Mutating a minibinder against a Clostridium DjlA domain protein

The target is a co-chaperone DjlA N-terminal domain-containing protein from Clostridium, possibly just one domain of it. Its binding site is a largely helical surface where hydrophobic side chains lie among charged ones, beside a short loop.

Target sequence: MFLKEFNTNEKRAFANLIYMLADVDKVIARNEKKIIKEYLNELEIKEENFSKMTYAEVVYNFKQSSDRIKKIAYFELLGLALVDGNYEEQEIDYLDKVANDLGITRAKKIAFANFFYNFKNIHKVSVIKTEGKEINLEAEAEKLF

The starting minibinder, 63 residues long: NKLYDLAIYYYKKFKKLFDKVTEALKKGISVSEAIKDVNFSKEEKKEFYQAYFLFKLFFLEPD

Predicted starting complex, target first:
């Protein structure tokens, strides 16, 4: 689980990225509320404690973070966006803007997209609880950061 | 490798539309505006945007 590597400020900033994604893709917001709640639980953020940030503030916060944290932020956001398989122009453009602003290289964008393509059933179950498959997928993803 | 092969397949399938989209983007015109006259089914539109994601990732997006 990579979201737990975020410090308090990074968790707040990432929660804002999630809500901004849901805002540009209303289909995700309606259909994937449960998955968004799972992300917020992993961030240890309750909705009543949510603190809104502007996009510029979010980017500024992550620019102070390590390259590993920036890669995790983009990776987890991409995974959430791909969960419904419904690609919209605004969603694609938003993801691209986040990647560019966080300095994610094209090679790394491709590696992350390829990971989700190869494990396409992951987006239906964010965590595979059985038998070390969860551990194996996490180990494979770890190699990407 | 596998994702790249899919990107190539979609690039060939949608080449004329991607040429149109590329020219539209140079003029500041959105993808949705550039393709508004294409008579897509729901399934075809979903496929096109999956193809566009891969097109942008492998062929259009600058480093």

At the start, the binder's helix 3 lies across target Tyr87, Ile92 and Ile110. Helix 1 rests against target Ala113, Asn114 and Tyr117, while helix 2 meets target Glu89. Nobody has measured binding here: every structure and outcome is a computed prediction. In each round, a script mutates the best binder so far, called the parent sequence, and the variant is compared with that parent.

1. Which way does p.Leu3Phe move binding? Result: upward; predicted binding improves. In helix 1, Phe3 sits against target Ala113, Asn114 and Tyr117 just as leucine does, and its broader ring may cover them better. Elsewhere, binder Tyr52 gains a hydrogen bond to target Asp93, and a backbone hydrogen bond to target Arg106 passes from binder Phe58 to Leu60. The mutation is kept.

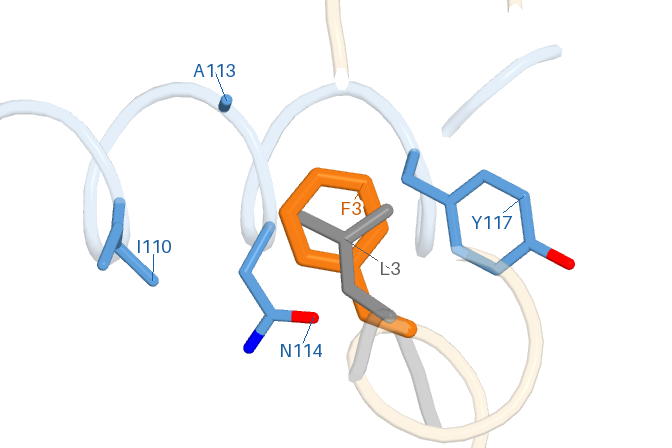
Close-up of p.Leu3Phe, with the old side chain gray, the new one orange, and target Ile110, Ala113, Asn114 and Tyr117 blue. Each close-up shows one of several predicted models, with close polar atoms joined by dashes; a bond that most other predictions lack is treated as absent in the text.

2. Does p.Lys46Asn hurt binding? Result: no, it is predicted to help. Lysine at this helix 3 position only grazes target Asn86, whereas asparagine hydrogen-bonds to the backbone of target Gly85 and Tyr87. Its short amide, both donor and acceptor, seems well matched to that loop. Binder Tyr49 also gains contact with target Glu88. Asn46 joins the parent sequence.

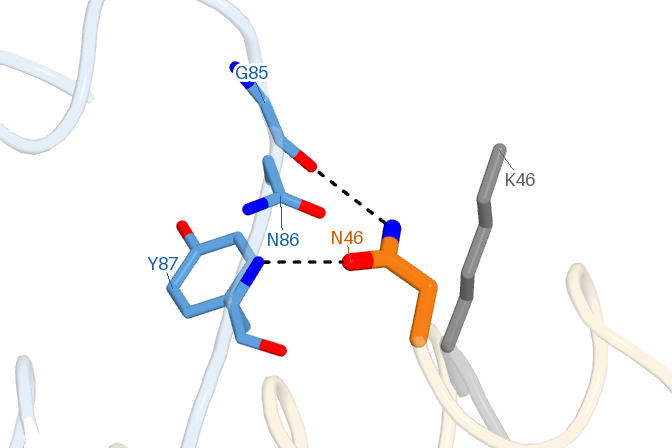
Mutation p.Lys46Asn beside target Gly85, Asn86 and Tyr87.

3. Would a p.Leu57Val variant bind better or worse than the parent sequence? Result: far worse; predicted binding drops. Leucine in helix 3 touches target Lys109 and Ile110, but the shorter valine reaches only Ile110, and valine generally suits helices less well. The hydrogen bonds from binder Tyr52 and Leu60 disappear, and binder Glu61 approaches the like-charged target Asp96. New salt bridges to target Lys109 and Arg106 apparently cannot compensate. Leu57 stays.

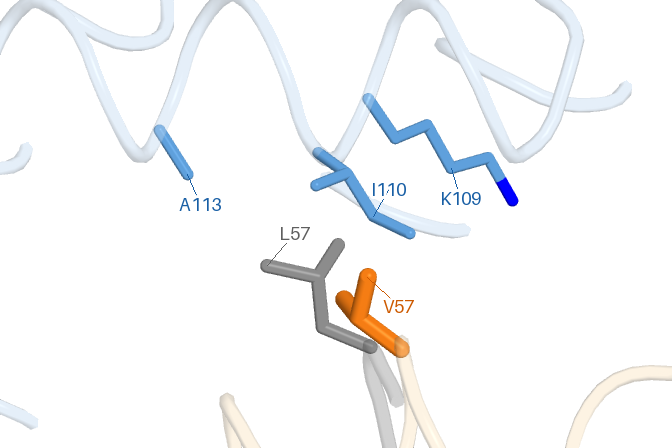
Mutation p.Leu57Val beside target Lys109, Ile110 and Ala113.

4. What do p.Phe3Trp, p.Tyr49Leu and p.Glu61Asp do to complex formation? Result: it is predicted to be strongly disfavoured. The variant cannot be placed reliably, so its contacts are unknown. In the parent sequence, Tyr49 of helix 3 spans target Tyr87, Glu88, Glu89 and Ile92, while Glu61 hardly engages. Losing that ring could be costly, as could enlarging binder Phe3, but the effects cannot be separated. None is kept.

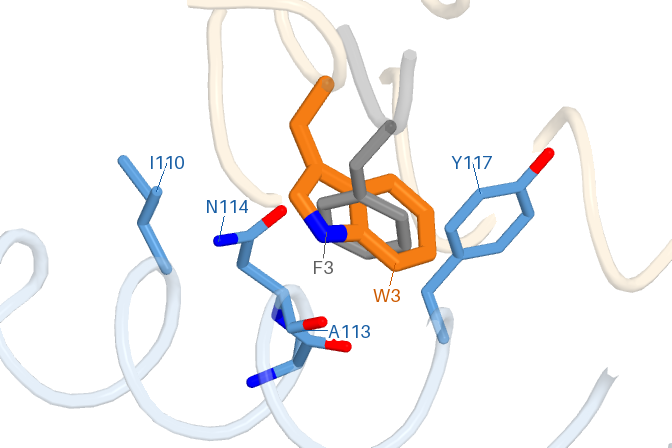
Mutation p.Phe3Trp beside target Ile110, Ala113, Asn114 and Tyr117.

5. Does p.Phe59Ile push affinity up or down? Result: down, in the prediction. At the end of helix 3, Phe59 only brushes target Arg106 and isoleucine makes no lasting contact, so the effect may be indirect. Binder Tyr52 and Leu60 lose their hydrogen bonds, and Tyr4 replaces Leu57 against target Ile110. Binder Glu61 gains a backbone hydrogen bond to target Arg106 but nears the target's negative Asp96. Phe59 stays.

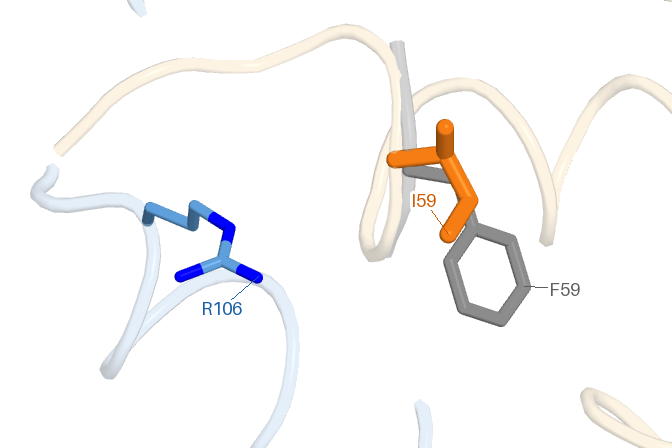
Mutation p.Phe59Ile beside target Arg106.

6. Do p.Leu6Lys, p.Asn46Lys and p.Gln50Phe strengthen or weaken the complex? Result: they greatly weaken the modelled complex. Binder position 6 still touches target Tyr117, and position 50 shifts from target Tyr87 to Tyr117. Binder Lys46 gives up the hydrogen bonds to the target loop, a likely contributor given round 2, though the other mutations may add to the cost. All are discarded.

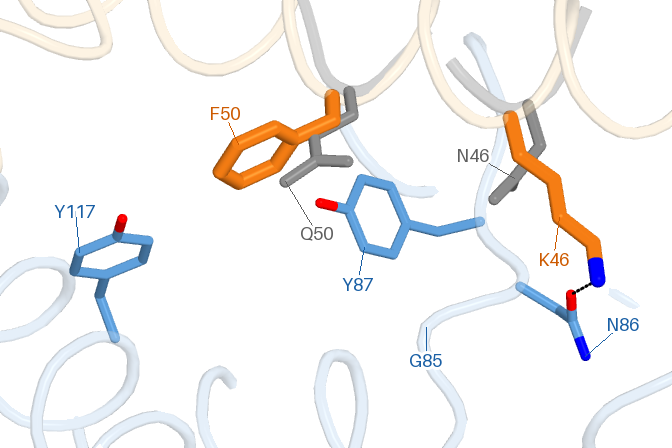
Mutations p.Asn46Lys and p.Gln50Phe beside target Gly85, Asn86, Tyr87 and Tyr117.

7. In which direction does binding move with p.Asn46His, p.Phe53Val and p.Phe59Gln? Result: steeply downward; predicted binding deteriorates. No trustworthy arrangement of the complex emerges. The parent's Phe53, in helix 3, nestles among target Leu78, Tyr87, Ile92 and Ala113. Valine may underfill that space, but the loop-binding Asn46 and peripheral Phe59 are replaced too, leaving the cause open. The parent sequence stands.

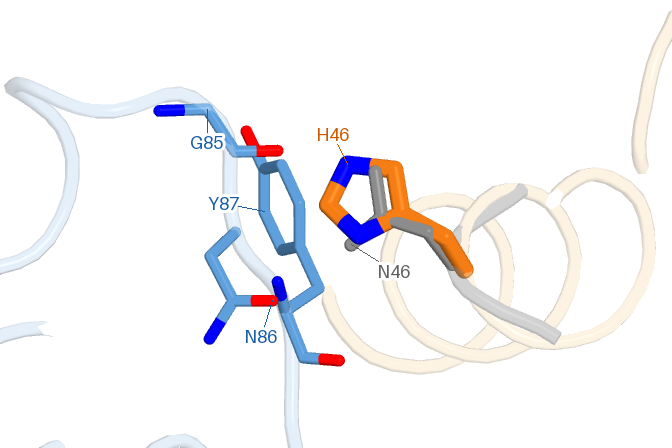
Mutation p.Asn46His, laid onto the parent's pose, beside target Gly85, Asn86 and Tyr87.

8. Do p.Gln50Glu, p.Glu61Tyr and p.Pro62Leu hurt binding? Result: no, together they are predicted to help. Binder Glu50 retains glutamine's contact with target Tyr87 and adds packing and a hydrogen bond with target Tyr117; a carboxylate is a good acceptor for a tyrosine hydroxyl. In the binder's tail, Tyr61 lies against target Arg106, which the old Glu61 and Pro62 only skim, while Leu62 has no stable partner. Binder Phe53 gains target Leu82, and binder Leu57 loses target Ile110. All three mutations carry forward, with no way to apportion credit.

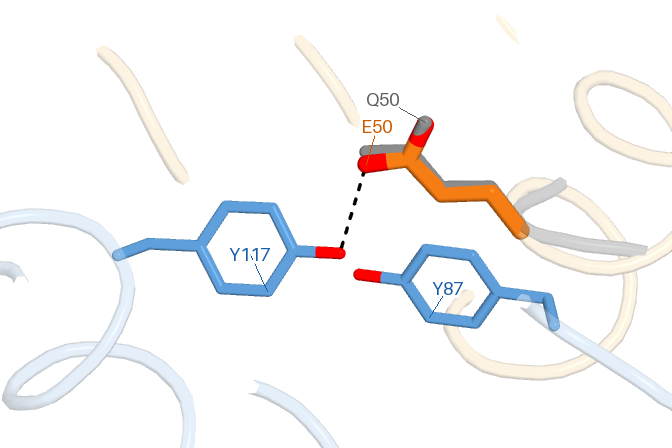
Mutation p.Gln50Glu beside target Tyr87 and Tyr117.

9. Is p.Asn46Leu a better or worse candidate to order than the parent sequence? Result: much worse; expected binding drops. Leucine is close to asparagine in size, but its side chain cannot hydrogen-bond, and it merely grazes target Asn86 and Tyr87. Binder Tyr49 also loses target Glu88. This suggests that the amide's chemistry matters more than its bulk. Asn46 stays.

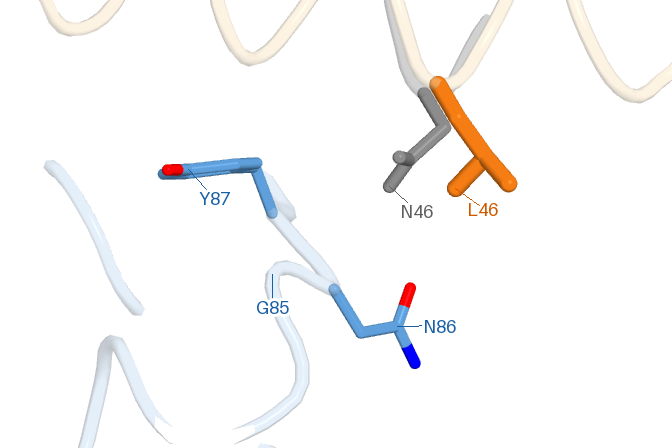
Mutation p.Asn46Leu beside target Gly85, Asn86 and Tyr87.

10. How does p.Tyr49Asp affect complex formation? Result: it is predicted to be heavily disfavoured. The binder finds no dependable placement. Judging from the parent, aspartate would remove a broad packing surface and bring negative charge near target Glu88 and Glu89. Tyr49 stays.

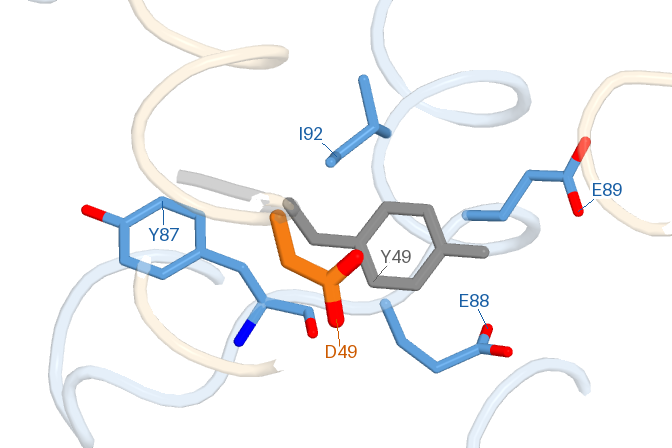
Mutation p.Tyr49Asp, laid onto the parent's pose, beside target Tyr87, Glu88, Glu89 and Ile92.

11. Should we expect p.Leu60Ile to raise or lower affinity? Result: computed affinity goes down. This tail position trades its backbone hydrogen bond with target Arg106 for packing against the same residue. Isoleucine branches closer to the main chain, which may disturb the geometry that bond needs. Leu60 stays.

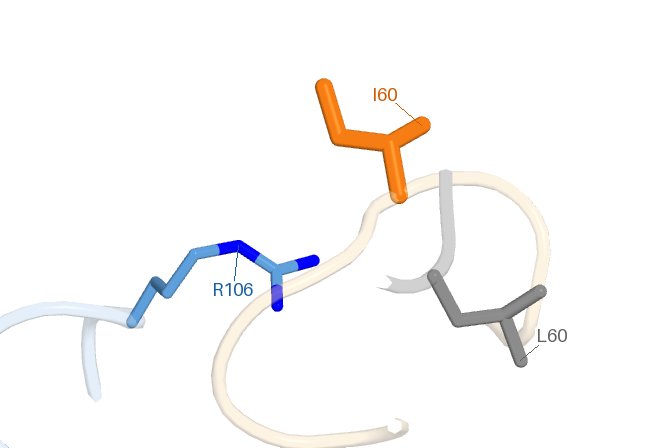
Mutation p.Leu60Ile beside target Arg106.

12. Is the complex stronger or weaker with p.Phe3Met, p.Ser32Glu and p.Leu57Lys? Result: far weaker, as modelled. The variant's position is too uncertain to read contacts from. Binder Ser32, in helix 2, normally hydrogen-bonds to target Glu89, and binder Leu57 leans on target Lys109, so both replacements could bring like charges together. Methionine also removes the ring at position 3. Any of these could contribute, and none is kept.

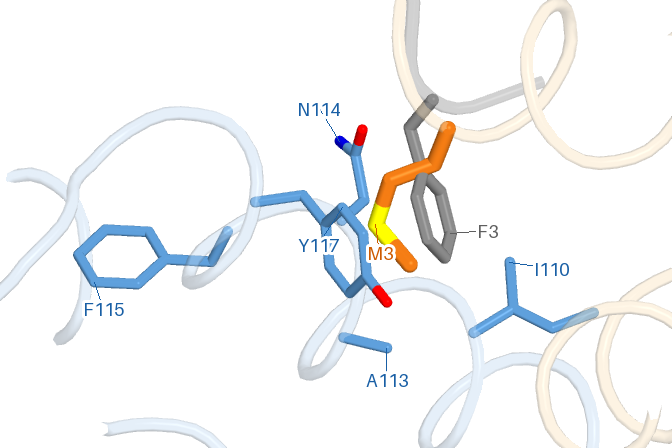
Mutation p.Phe3Met, laid onto the parent's pose, beside target Ile110, Ala113, Asn114, Phe115 and Tyr117.

13. Which way does binding shift with p.Tyr49Lys? Result: sharply downward, by prediction. There is no reliable bound structure. A positive charge might seem suited to target Glu88 and Glu89, yet lysine fares badly, as aspartate does. The likelier common cause is loss of the ring's packing against those residues and target Tyr87 and Ile92. Tyr49 is retained.

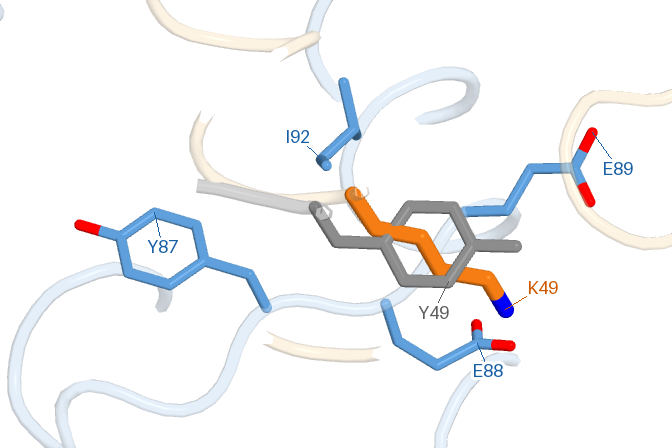
Mutation p.Tyr49Lys, laid onto the parent's pose, beside target Tyr87, Glu88, Glu89 and Ile92.

14. Do p.Val31Ile, p.Asn46Lys and p.Glu50His hurt binding? Result: yes, predicted binding suffers greatly. Binder Ile31 preserves valine's contacts with target Glu89, but Lys46 lets go of the target loop, and His50 keeps target Tyr87 while losing Tyr117. Contacts with target Leu82, Glu88 and Asp93 also lapse, although binder Leu57 regains target Ile110. The missing hydrogen bonds plausibly matter, but no mutation is isolated. All are dropped.

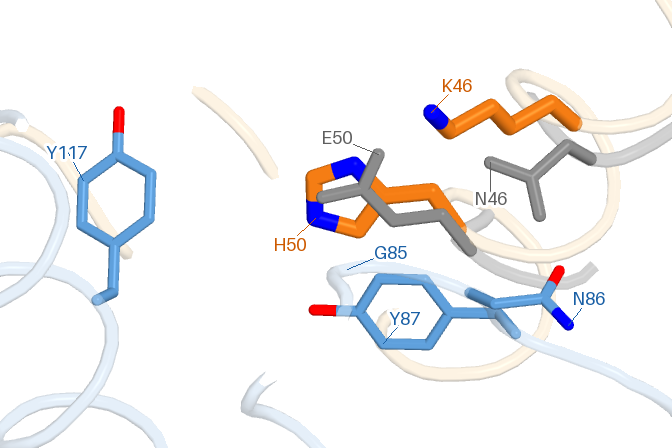
Mutations p.Glu50His and p.Asn46Lys beside target Gly85, Asn86, Tyr87 and Tyr117.

15. What happens to complex formation with p.Phe3Trp, p.Asn46Ala and p.Tyr52His? Result: it is predicted to be strongly disfavoured. Without a credible placement, explanations are tentative. Alanine lacks the loop-binding amide, histidine may not reproduce tyrosine's reach to target Ile92 and Asp93, and tryptophan may crowd the helix 1 contact. The parent sequence is unchanged.

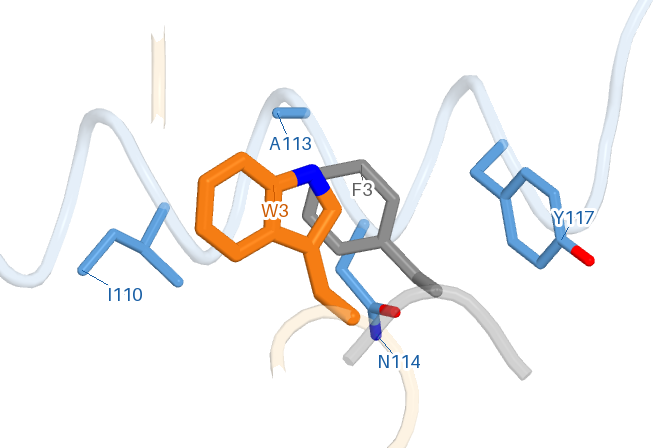
Mutation p.Phe3Trp beside target Ile110, Ala113, Asn114 and Tyr117.

16. Does p.Phe53Gln send affinity up or down? Result: predicted affinity goes far down. The variant has no well-defined position on the target. Binder Phe53 normally contacts target Leu78, Leu82, Tyr87, Ile92 and Ala113, a hydrophobic patch that a smaller, polar glutamine probably fills poorly. Phe53 stays.

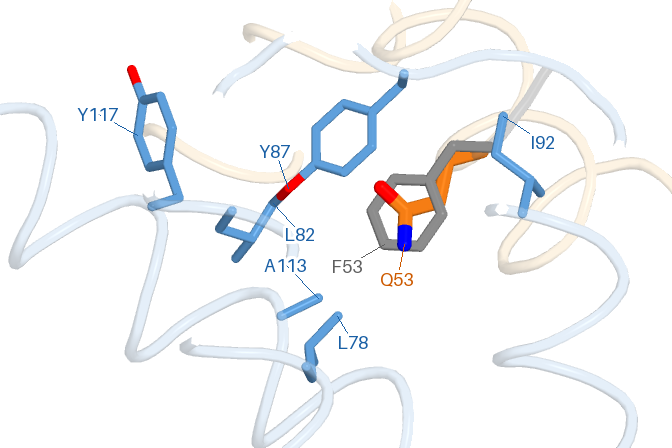
Mutation p.Phe53Gln beside target Leu78, Leu82, Tyr87, Ile92, Ala113 and Tyr117.

17. Does p.Phe58Tyr strengthen or weaken the complex? Result: neither; predicted binding is about the same. Either ring at this helix 3 position rests on target Ile110, and the added hydroxyl finds no new partner. The parent sequence keeps Phe58.

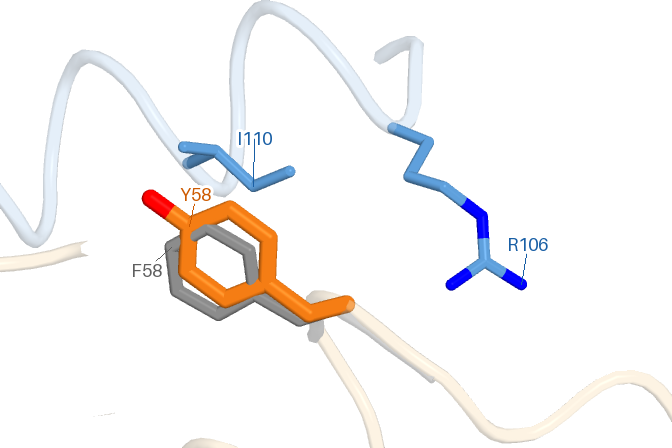
Mutation p.Phe58Tyr beside target Arg106 and Ile110.

18. Would a variant with p.Phe3Leu, p.Asn46Lys and p.Tyr52Leu bind better or worse? Result: far worse; computed binding drops. Binder Leu3 touches the same residues as phenylalanine, but Lys46 loses the loop hydrogen bonds, and Leu52 keeps target Ile92 without bonding to target Asp93. Binder Lys56 also loses its packing and salt bridge with target Asp96. Because two earlier gains are reversed, the cost of Leu52 itself is unknown. None is kept.

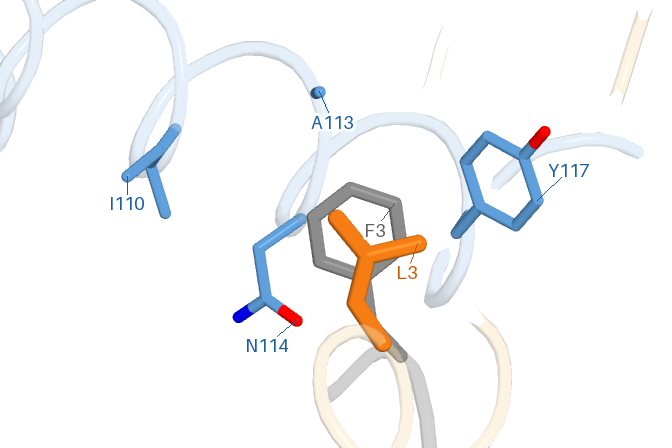
Mutation p.Phe3Leu beside target Ile110, Ala113, Asn114 and Tyr117.

The best design comes from round 8 and carries p.Leu3Phe, p.Lys46Asn, p.Gln50Glu, p.Glu61Tyr and p.Pro62Leu. It is predicted to bind far better than the starting design, with a confidently modelled interface.

Final sequence: NKFYDLAIYYYKKFKKLFDKVTEALKKGISVSEAIKDVNFSKEEKNEFYEAYFLFKLFFLYLD

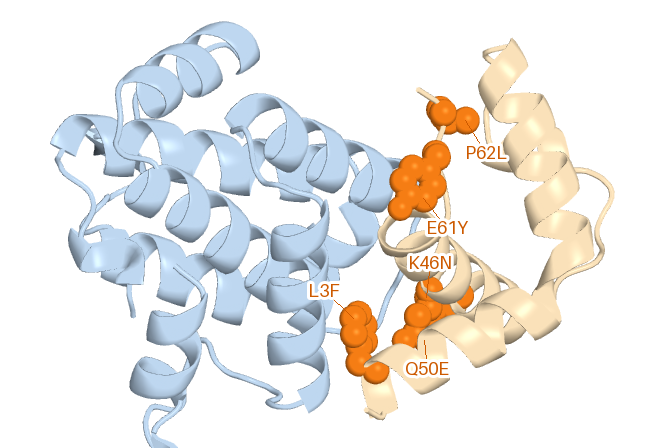
The whole final complex, with the target pale blue, the binder pale orange, and side chains that differ from the start as orange spheres.

What does this target want from a binder? The predictions favour an interface carried by helix 3, with aromatic rings at Tyr49 and Phe53 for broad packing and a short amide at Asn46 for the target's loop backbone. Around these, the best model has binder Glu50 hydrogen-bonding to target Tyr117, and binder Tyr52 and Lys56 meeting the acidic patch of target Asp93 and Asp96, though none of those three is tested alone.

On the flanks, the predictions prefer phenylalanine to leucine at position 3 and to isoleucine at 59, and leucine to the beta-branched alternatives tried at 57 and 60. Position 58 accepts phenylalanine or tyrosine, while binder Val31 and Ser32 hold target Glu89. The clearest changes to avoid, by these predictions, are a charge of either sign at 49, polar glutamine at 53, valine at 57, and leucine or lysine in place of the amide at 46.